The starting design is a 76-residue minibinder set against a bacterial pyridoxamine 5'-phosphate oxidase N-terminal domain-containing protein.

Target sequence: MDLDQAIAFAEQCQVGYVATCLNNRPFVRPLQLVTTGGEGFYFVTHPHKDFYKQLLANPQVEVCFNRELNMLRVSGKVHWIDDPAWIVLSMNEQPWAPRSEVIKAIRPNFAFFQIRSGSARWWLDASQPLSAEILFDNGVQIA

Starting design: MKIYYRILEVDGKLGIVKISIDDDGEIKVTSPEDGVFIYKDGKLTILESDDDDEDEENWEKFLELIIEFVEEVLER

The two are predicted to dock like this:
């Protein structure tokens, strides 16, 4: 299992259960992965949400993806995407607005983030108790 | 798997809607307020959502647009 395969599995699952922690209290909710065609673990949220406030206070998260008997857990820190244009425009099926107008409309209403550095742990098949673990930094596998 | 996105607007508020259709034909929808829904037979069933009471004013309008989008995608 390598990082590219972990991202591909996450994209097959589509929904990740994202755990946050604030003042030693855990919270969890489902989020759909932003599908990027293998670029990384990307998500979107809204600045007024408790989830967003939890991430600002403590950016450390773990995400669980599950499909059948396979499970992937990604732990790392939230990295906020300053300019989400490449993500938003690749998602938009309606090219009716200039790129700058789309970004201007999106930026105040949505917060895009990536788990850019951390670890990914893999549980394959219930008969195998050992998991593969990979480390990544700046979106690149380092171990 | 097939993935579709659309940016929806109700009363000046924007939402990013994602539709995913897996190889088994299951349709999942992400709402603008981080909800996850299953679409089946013209209905959206909530799988999970964040507890934000401020969402209710525009929720029915967003759901209507989401259903229209899903049905449009299914006709492609």
């Amino acid at each position: 299992m390598d990082l590219d395969q972990a991202i591909a599995f996450a994209e097959q699952c589509q929904v990740g259960y994202v755990a946050t922690c604030l003042n030693n209290r855990p919270f969890v909710r489902p989020l759909q992965l932003v599908t990027t065609g293998g670029e990384g673990f990307y998500f979107v949220t809204h600045p007024h949400k408790d989830f967003y406030k939890q991430l600002l206070a403590n950016p450390q998260v773990e995400v669980c993806f599950n499909r059948e008997l396979n499970m992937l857990r990604v732990s790392g820190k939230v990295h906020w995407i300053d300019d989400p244009a490449w993500i938003v425009l690749s998602m938009n099926e309606q090219p009716w607005a200039p790129r700058s107008e789309v970004i201007k409309a999106i930026r105040p209403n949505f917060a895009f983030f990536q788990i850019r550095s951390g670890s990914a742990r893999w549980w394959l098949d219930a008969s195998q108790p050992l998991s593969a673990e990979i480390l990544f930094d700046n979106g690149v596998q380092i171990a | 798997m097939k993935i579709y996105y659309r940016i929806l607007e109700v009363d000046g508020k924007l939402g990013i809607v994602k539709i995913s259709i897996d190889d088994d034909g299951e349709i999942k929808v992400t709402s603008p307020e981080d909800g996850v829904f299953i679409y089946k037979d013209g209905k959206l069933t909530i799988l999970e959502s964040d507890d934000d009471d401020e969402d209710e004013e525009n929720w029915e309008k967003f759901l209507e647009l989401i259903i229209e989008f899903v049905e449009e995608v299914l006709e492609r």

The structures and binding outcomes below come from a computational model, not from measurement.

The binder meets the target mainly through its strands. Its Ile7, Leu14 and Ile16 cover a hydrophobic patch formed by the target's Met91, Ala105, Ile106 and Phe110. Along a more polar stretch, the binder's Tyr5, Lys18 and Thr30 make hydrogen bonds with the target's Gln14, Gln32 and the backbone of Leu33 and Thr35. Salt bridges join binder Glu33 to target Lys49, and binder Arg76 to target Glu93. This design is the first running best.

## Mutant 1

K18Y+D52W is predicted to impair binding. The binder's Lys18, on the second strand, hydrogen-bonds to the target's Gln14 and Leu33 backbone, while its loop residue Asp52 only grazes target Lys49. Both become bulky aromatics that may fit poorly, but the mutant's placement is too uncertain to tell.

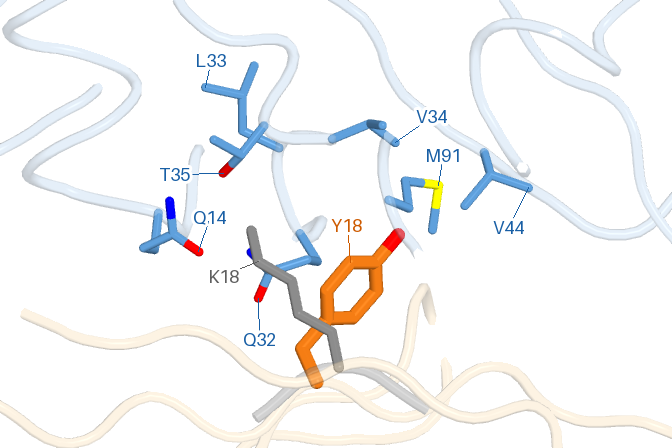
K18Y near target Gln14, Gln32 and Leu33, with the old side chain gray, the new one orange and target residues blue. Each close-up shows one of several predicted models, with close polar atoms joined by dashes; some don't hold up in repeat predictions, and the text doesn't count them.

## Mutant 2

I3K+K18S is predicted to bind more weakly than the running best. A charge replaces the first-strand Ile3, which rests on the target's Gln14 and Thr35, and serine shortens the binder's reach at position 18. No reliable pose emerges, and either mutation could be responsible.

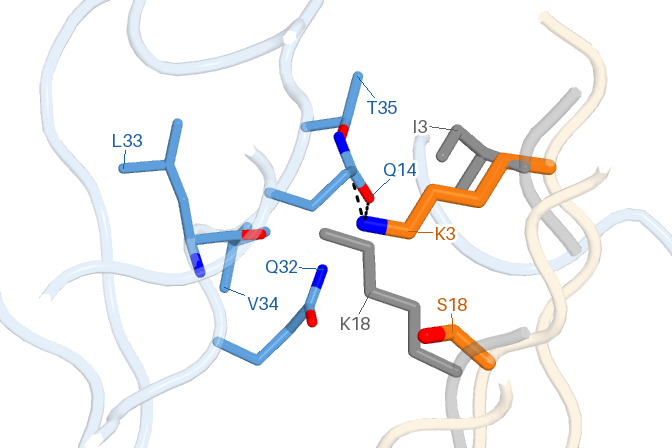
I3K and K18S beside target Gln14, Gln32, Leu33 and Thr35.

## Mutant 3

Y4F+I16P is predicted to impair binding severely. The binder's Tyr4, lying against target Glu93, loses only a hydroxyl. Ile16 sits mid-strand on the target's Met91 and Phe110, and proline lacks the backbone NH that strands use for pairing. That makes it the likelier culprit, though the model cannot place this mutant with confidence.

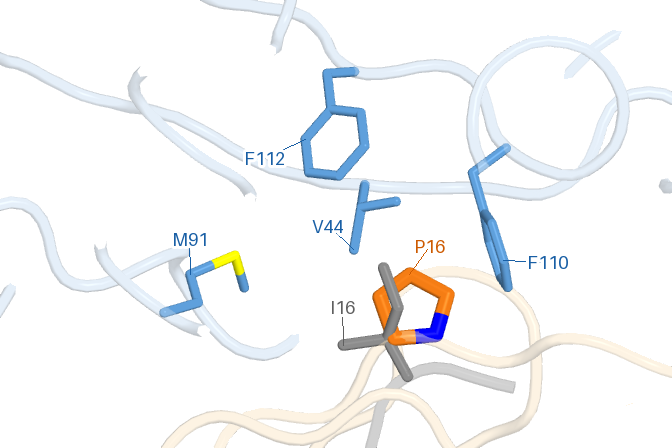
I16P near target Met91, Phe110 and Phe112, with the mutant laid onto the earlier pose.

## Mutant 4

With I7A+S20N, the binder is predicted to bind much more weakly. Alanine removes most of the side chain that meets target Ile106, and asparagine enlarges the binder's Ser20 beside target Gln14. Lost hydrophobic burial is a plausible cost, but there is no dependable pose to confirm it.

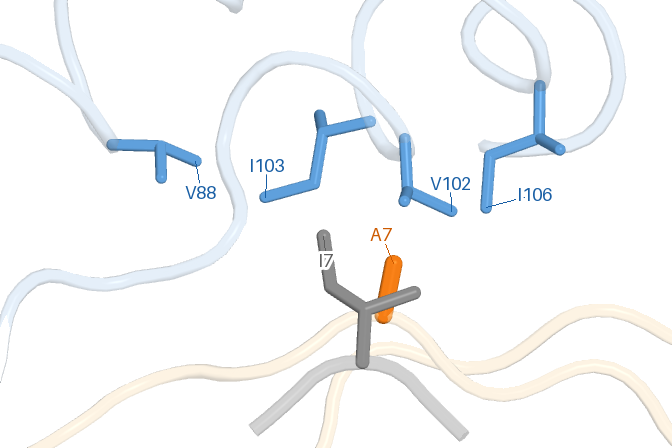
I7A facing target Val88, Val102, Ile103 and Ile106.

## Mutant 5

P32S+E33D is predicted to improve binding. In this binder loop, Pro32 hardly reaches target Phe110, whereas Ser32 settles against target His46. Asp33 keeps the salt bridge to the target's Lys49, packs against its Leu31 and Thr45, and hydrogen-bonds to Thr45.

Elsewhere, the backbone of binder Ile16 gains a hydrogen bond to target Gln32, and binder Arg6 pairs with target Glu93. A more pliable loop with a shorter acid may let the binder seat more closely. Both mutations enter the running best.

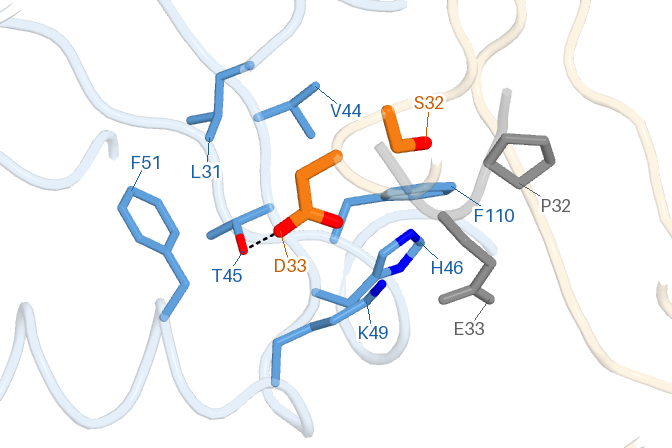
P32S and E33D near target Thr45, His46 and Lys49, with the old binder laid onto the new pose.

## Mutant 6

G15P+I16A is predicted to impair binding sharply. The binder's Gly15 makes little contact, but its neighbor Ile16 now lies on the target's Met91, Phe110 and Phe112. Proline could distort the strand and alanine could leave a cavity, although the pose is too uncertain to show either.

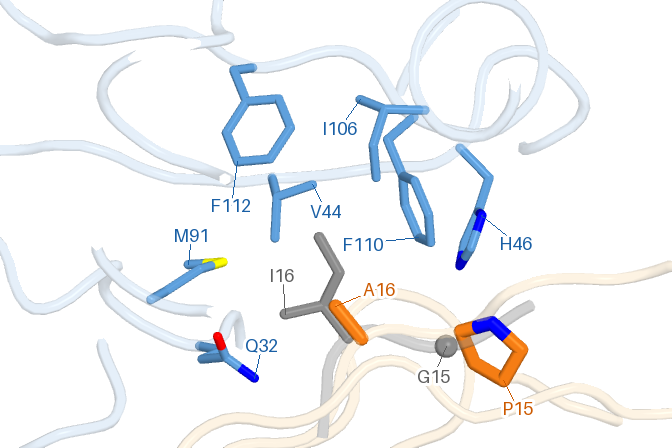
G15P and I16A near target Met91, Phe110 and Phe112, with the mutant laid onto the earlier pose.

## Mutant 7

I16L+K18L is predicted to bind far more weakly, with no trustworthy pose. Leucine keeps binder position 16 hydrophobic but moves the branch point, which may spoil the fit. At position 18, it cannot make lysine's hydrogen bonds to the target's Gln14, Thr35 and Leu33 backbone. The two effects cannot be separated.

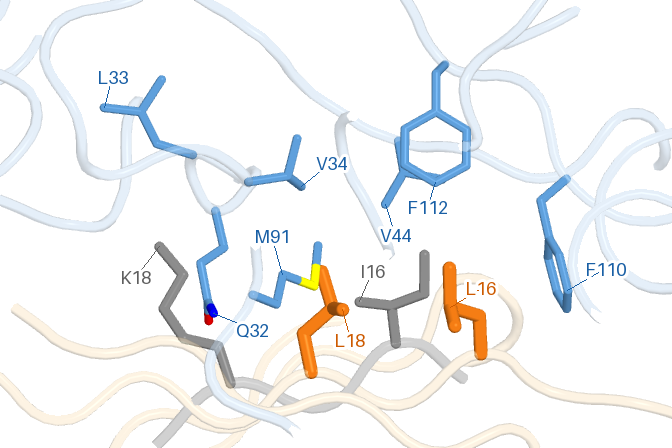
I16L and K18L near target Gln32, Leu33, Met91 and Phe110.

## Mutant 8

I3V+L14F is predicted to leave binding about the same. The binder's Phe14 covers target Ala105, Asn109 and Phe110 just as leucine does, suggesting room for either hydrophobe. Position 3 trades packing on target Thr35 for a backbone hydrogen bond to target Asn92. The running best is unchanged.

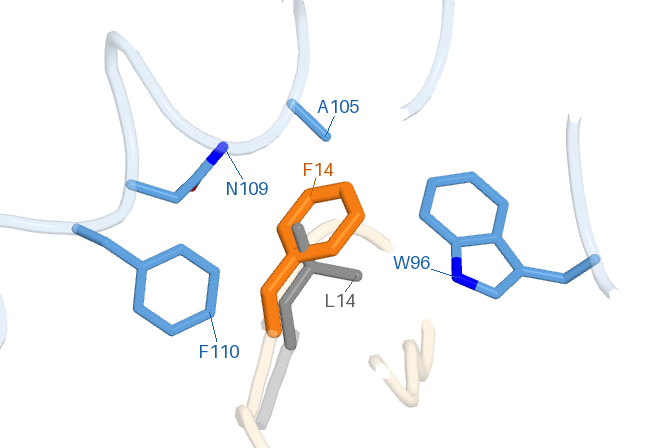
L14F beside target Trp96, Ala105, Asn109 and Phe110.

## Mutant 9

D33G+D34S is predicted to bind more tightly. Both binder aspartates give up salt bridges to target Lys49, along with hydrogen bonds to target Thr45 and His46. Instead, the backbone of Gly33 bonds to that lysine, and Ser34, on the fourth strand, bonds to the backbone of target Pro30.

Binder Asp53 takes over the charge pairing, the backbone of binder Thr30 bonds to target Gln32, and binder Ser32 reaches target Val44. Close approach seems to matter more here than acidic side chains. This mutant becomes the running best.

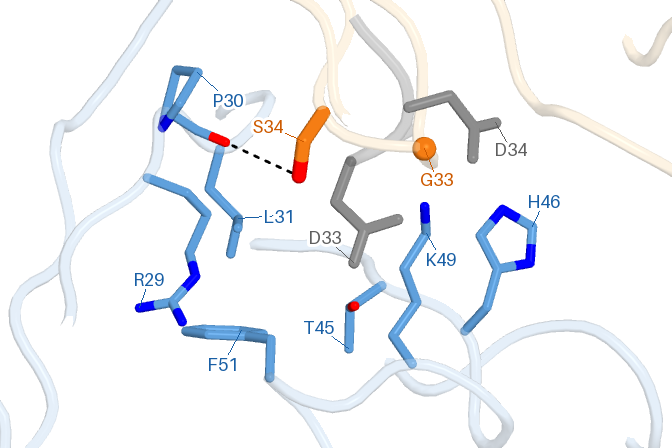
D33G and D34S near target Pro30, Thr45, His46 and Lys49.

## Mutant 10

G15F+K18S is predicted to improve binding. The new contacts at these positions do not explain why: binder Phe15 merely brushes target His46 and Phe110, and Ser18 loses all the lysine's hydrogen bonds. The gains lie elsewhere, with the backbone of binder Ser32 bonding to target Gln32 and binder Glu48 to target Tyr17.

Phenylalanine may steady the second strand better than glycine. K18S also appears in mutant 2, so its effect evidently has to be read in context. Both mutations are carried forward.

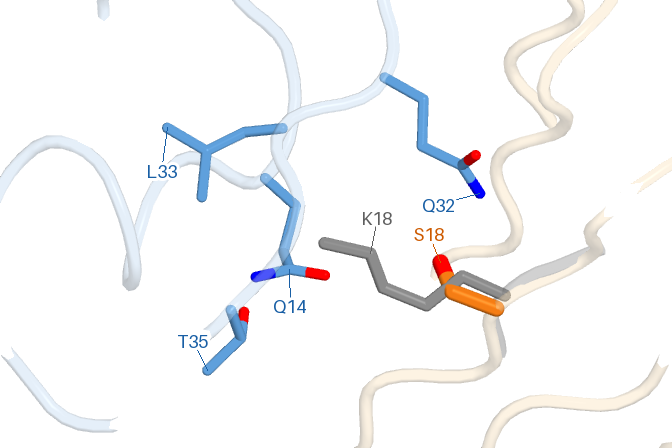
K18S beside target Gln14, Gln32, Leu33 and Thr35.

## Mutant 11

I3K+S20Q is predicted to impair binding. The binder's Lys3 gains hydrogen bonds to the target's Gln14, Thr35 and Leu33 backbone but loses the backbone bond to Asn92. Binder Gln20 rests on target Gln14 as serine does, while binder Lys28 releases the backbone of target Cys13. The new bonds may not repay the cost of stripping water from a lysine.

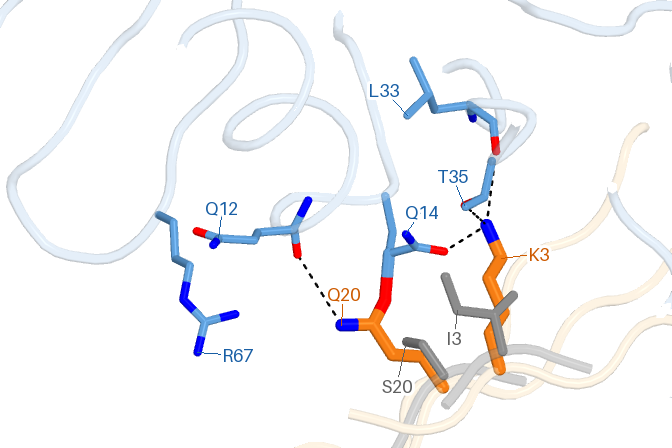
I3K and S20Q near target Gln12, Gln14, Leu33 and Thr35.

## Mutant 12

S20Q+I46V is predicted to bind more weakly. Binder Gln20 adds a hydrogen bond to the backbone of target Gln12, and position 46, on the fifth strand, has no lasting target contact with either side chain. The contacts leave this result unexplained.

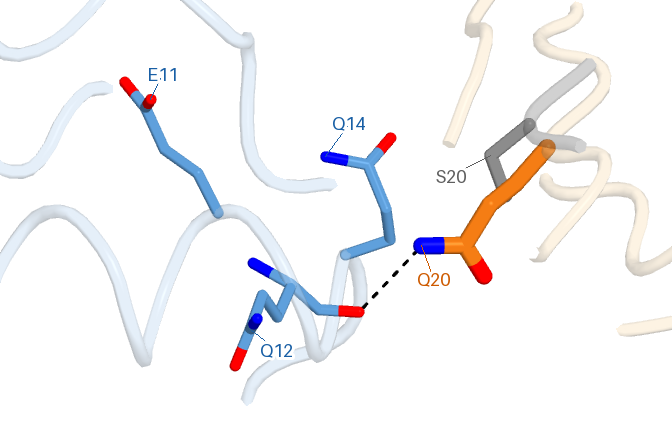
S20Q beside target Glu11, Gln12 and Gln14.

## Mutant 13

For I3K+K28D, the prediction is weaker binding. Binder Lys3 hydrogen-bonds to target Thr35 but loses isoleucine's contacts with target Gln14 and Asn92. On the binder's third strand, Asp28 gives up lysine's bond to the backbone of target Cys13, as expected for a shorter side chain that cannot donate to a carbonyl.

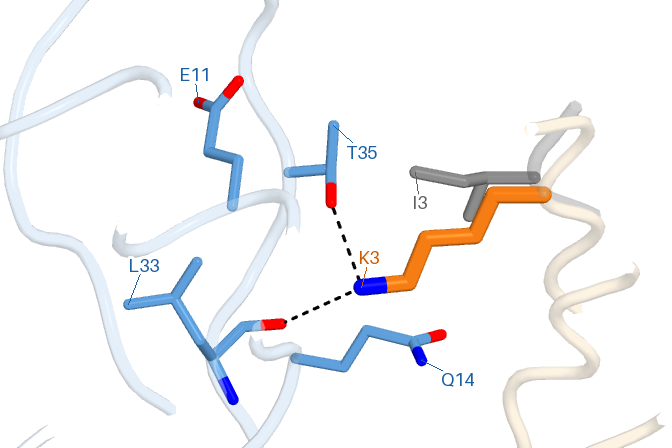
I3K near target Glu11, Gln14, Leu33 and Thr35.

## Mutant 14

S32L+R76K is predicted to impair binding greatly. Binder Leu32 still touches target Gln32 and Val44, but serine's hydrogen bonds to target His46 and Gln32 disappear. At the binder's C-terminus, lysine fails to keep arginine's salt bridge to target Glu93. The pose shifts and binder Leu14 leaves target Asn109 and Phe110, perhaps because leucine crowds the loop's seat.

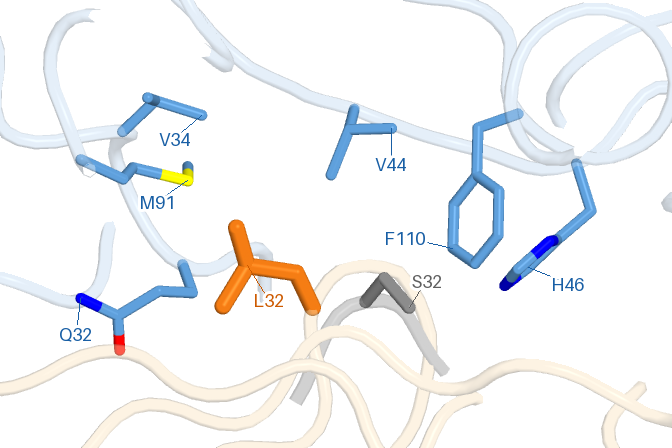
S32L among target Gln32, Val44, His46 and Phe110.

## Mutant 15

S31G+E48D is predicted to bind more weakly. Binder Asp48 keeps glutamate's contacts with target Tyr17 and Pro30, and position 31 stays marginal. However, binder Thr30 and Ser34 lose hydrogen bonds to target Gln32 and Pro30, and binder Asp24 approaches the like-charged target Glu68. Glycine may loosen the third strand, or the shorter acid may pull the binder out of line.

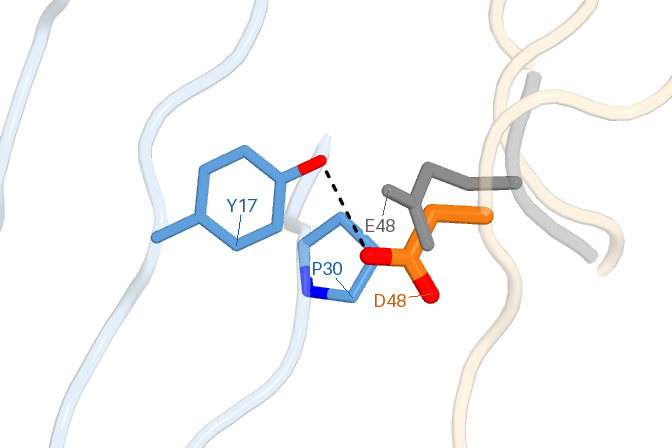
E48D beside target Tyr17 and Pro30.

## Mutant 16

I3L+S32D is predicted to bind much more weakly. Binder Leu3 holds only target Thr35. Asp32 still bonds to target His46 but loses target Gln32, Val44 and Phe110, possibly because a charge sits badly beside hydrophobic residues. Binder Tyr5 and Ile16 also lose their hydrogen bonds to target Thr35 and Gln32.

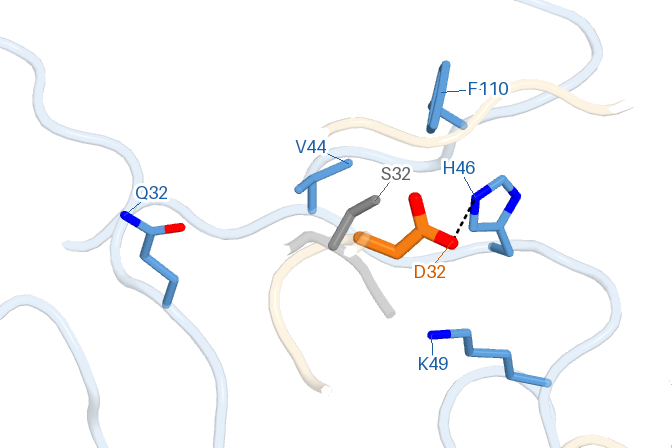
S32D near target Gln32, Val44, His46 and Phe110.

## Mutant 17

I7Q+S32Q is predicted to impair binding heavily. A polar amide replaces binder Ile7, which now rests on target Trp96, and another replaces the compact Ser32 beside target His46. Poorer hydrophobic packing and crowding are both plausible, but the model finds no convincing pose.

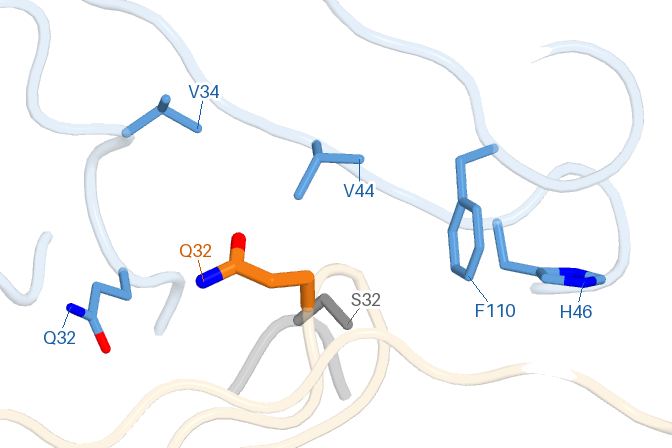
S32Q among target Gln32, Val44, His46 and Phe110.

## Mutant 18

R6Q+D50L is predicted to weaken binding. Binder Gln6 exchanges a salt bridge to target Glu93 for packing on target Trp96. In a binder loop, Leu50 exchanges one to target Lys49 for packing on target Pro30, which binder Ser34 no longer contacts. The new packing apparently cannot make up for the lost polar interactions.

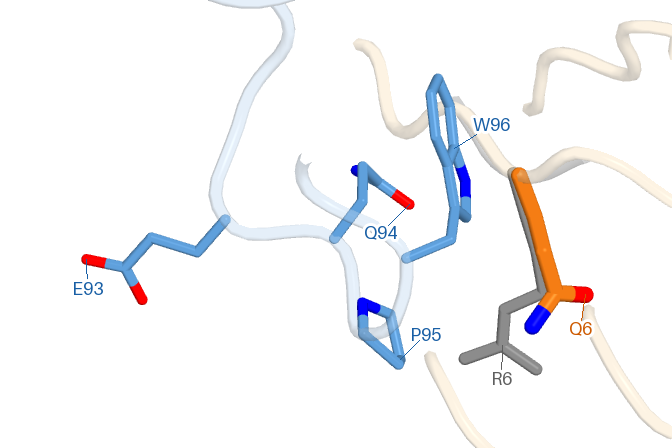
R6Q beside target Glu93, Gln94, Pro95 and Trp96.

## Mutant 19

V17T+R76D is predicted to bind far more weakly. Binder position 17, on the second strand, only skims target Gln32 either way. Asp76 loses the salt bridge to target Glu93 and may repel it. Binder Phe69 also leaves that glutamate, and binder Thr30 and Ser34 lose hydrogen bonds to target Gln32 and Pro30.

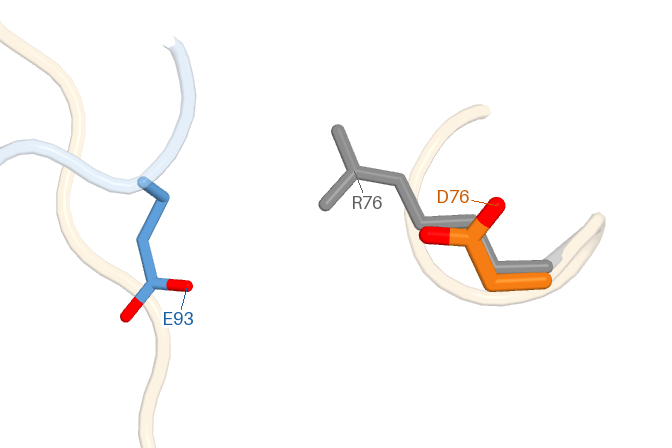
R76D with target Glu93.

## The final design

Mutant 10 is the best overall, carrying G15F+K18S+P32S+E33G+D34S relative to the start. It has a confidently modelled interface and is predicted to bind much more tightly than the starting design.

Final sequence: MKIYYRILEVDGKLFIVSISIDDDGEIKVTSSGSGVFIYKDGKLTILESDDDDEDEENWEKFLELIIEFVEEVLER

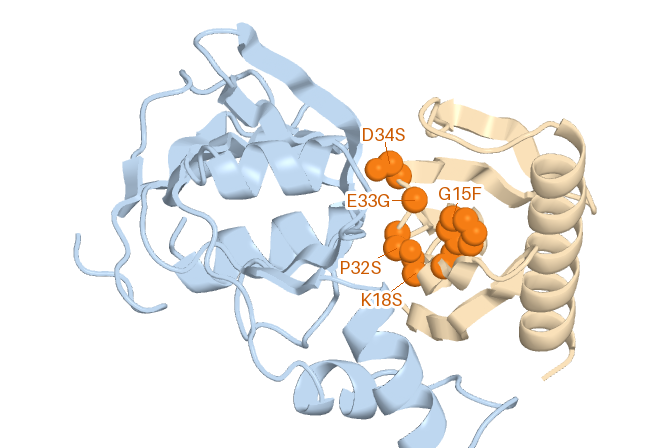
The final complex, with the target pale blue, the binder pale orange and side chains that differ from the start as orange spheres.

Because every mutant changes two positions, preferences for single residues are inferences. The predictions favor hydrophobic side chains over the target's Met91, Trp96, Phe110 and Phe112: isoleucine at binder positions 7 and 16, and leucine or phenylalanine at 14. Binder position 3 suits isoleucine or perhaps valine, beside target Gln14 and Thr35.

They also favor small residues at binder positions 32 to 34. Ser-Gly-Ser fits by the target's Pro30, Val44 and His46, while the backbones of binder Ile16, Thr30 and Ser32 bond to target Gln32. Phe15 and Ser18 are favored as a pair, despite little direct contact.

Around this center, the modelled interface keeps binder Arg6 and Arg76 facing target Glu93, binder Asp50 and Asp52 facing target Lys49, binder Lys28 on the target's Cys13 backbone, and binder Glu48 on target Tyr17.

The predictions argue against proline in the binder's second strand, lysine at 3, larger amides at 20, bulk or charge at 32, and replacing either arginine. Extra side-chain hydrogen bonds alone are no guarantee of better predicted binding.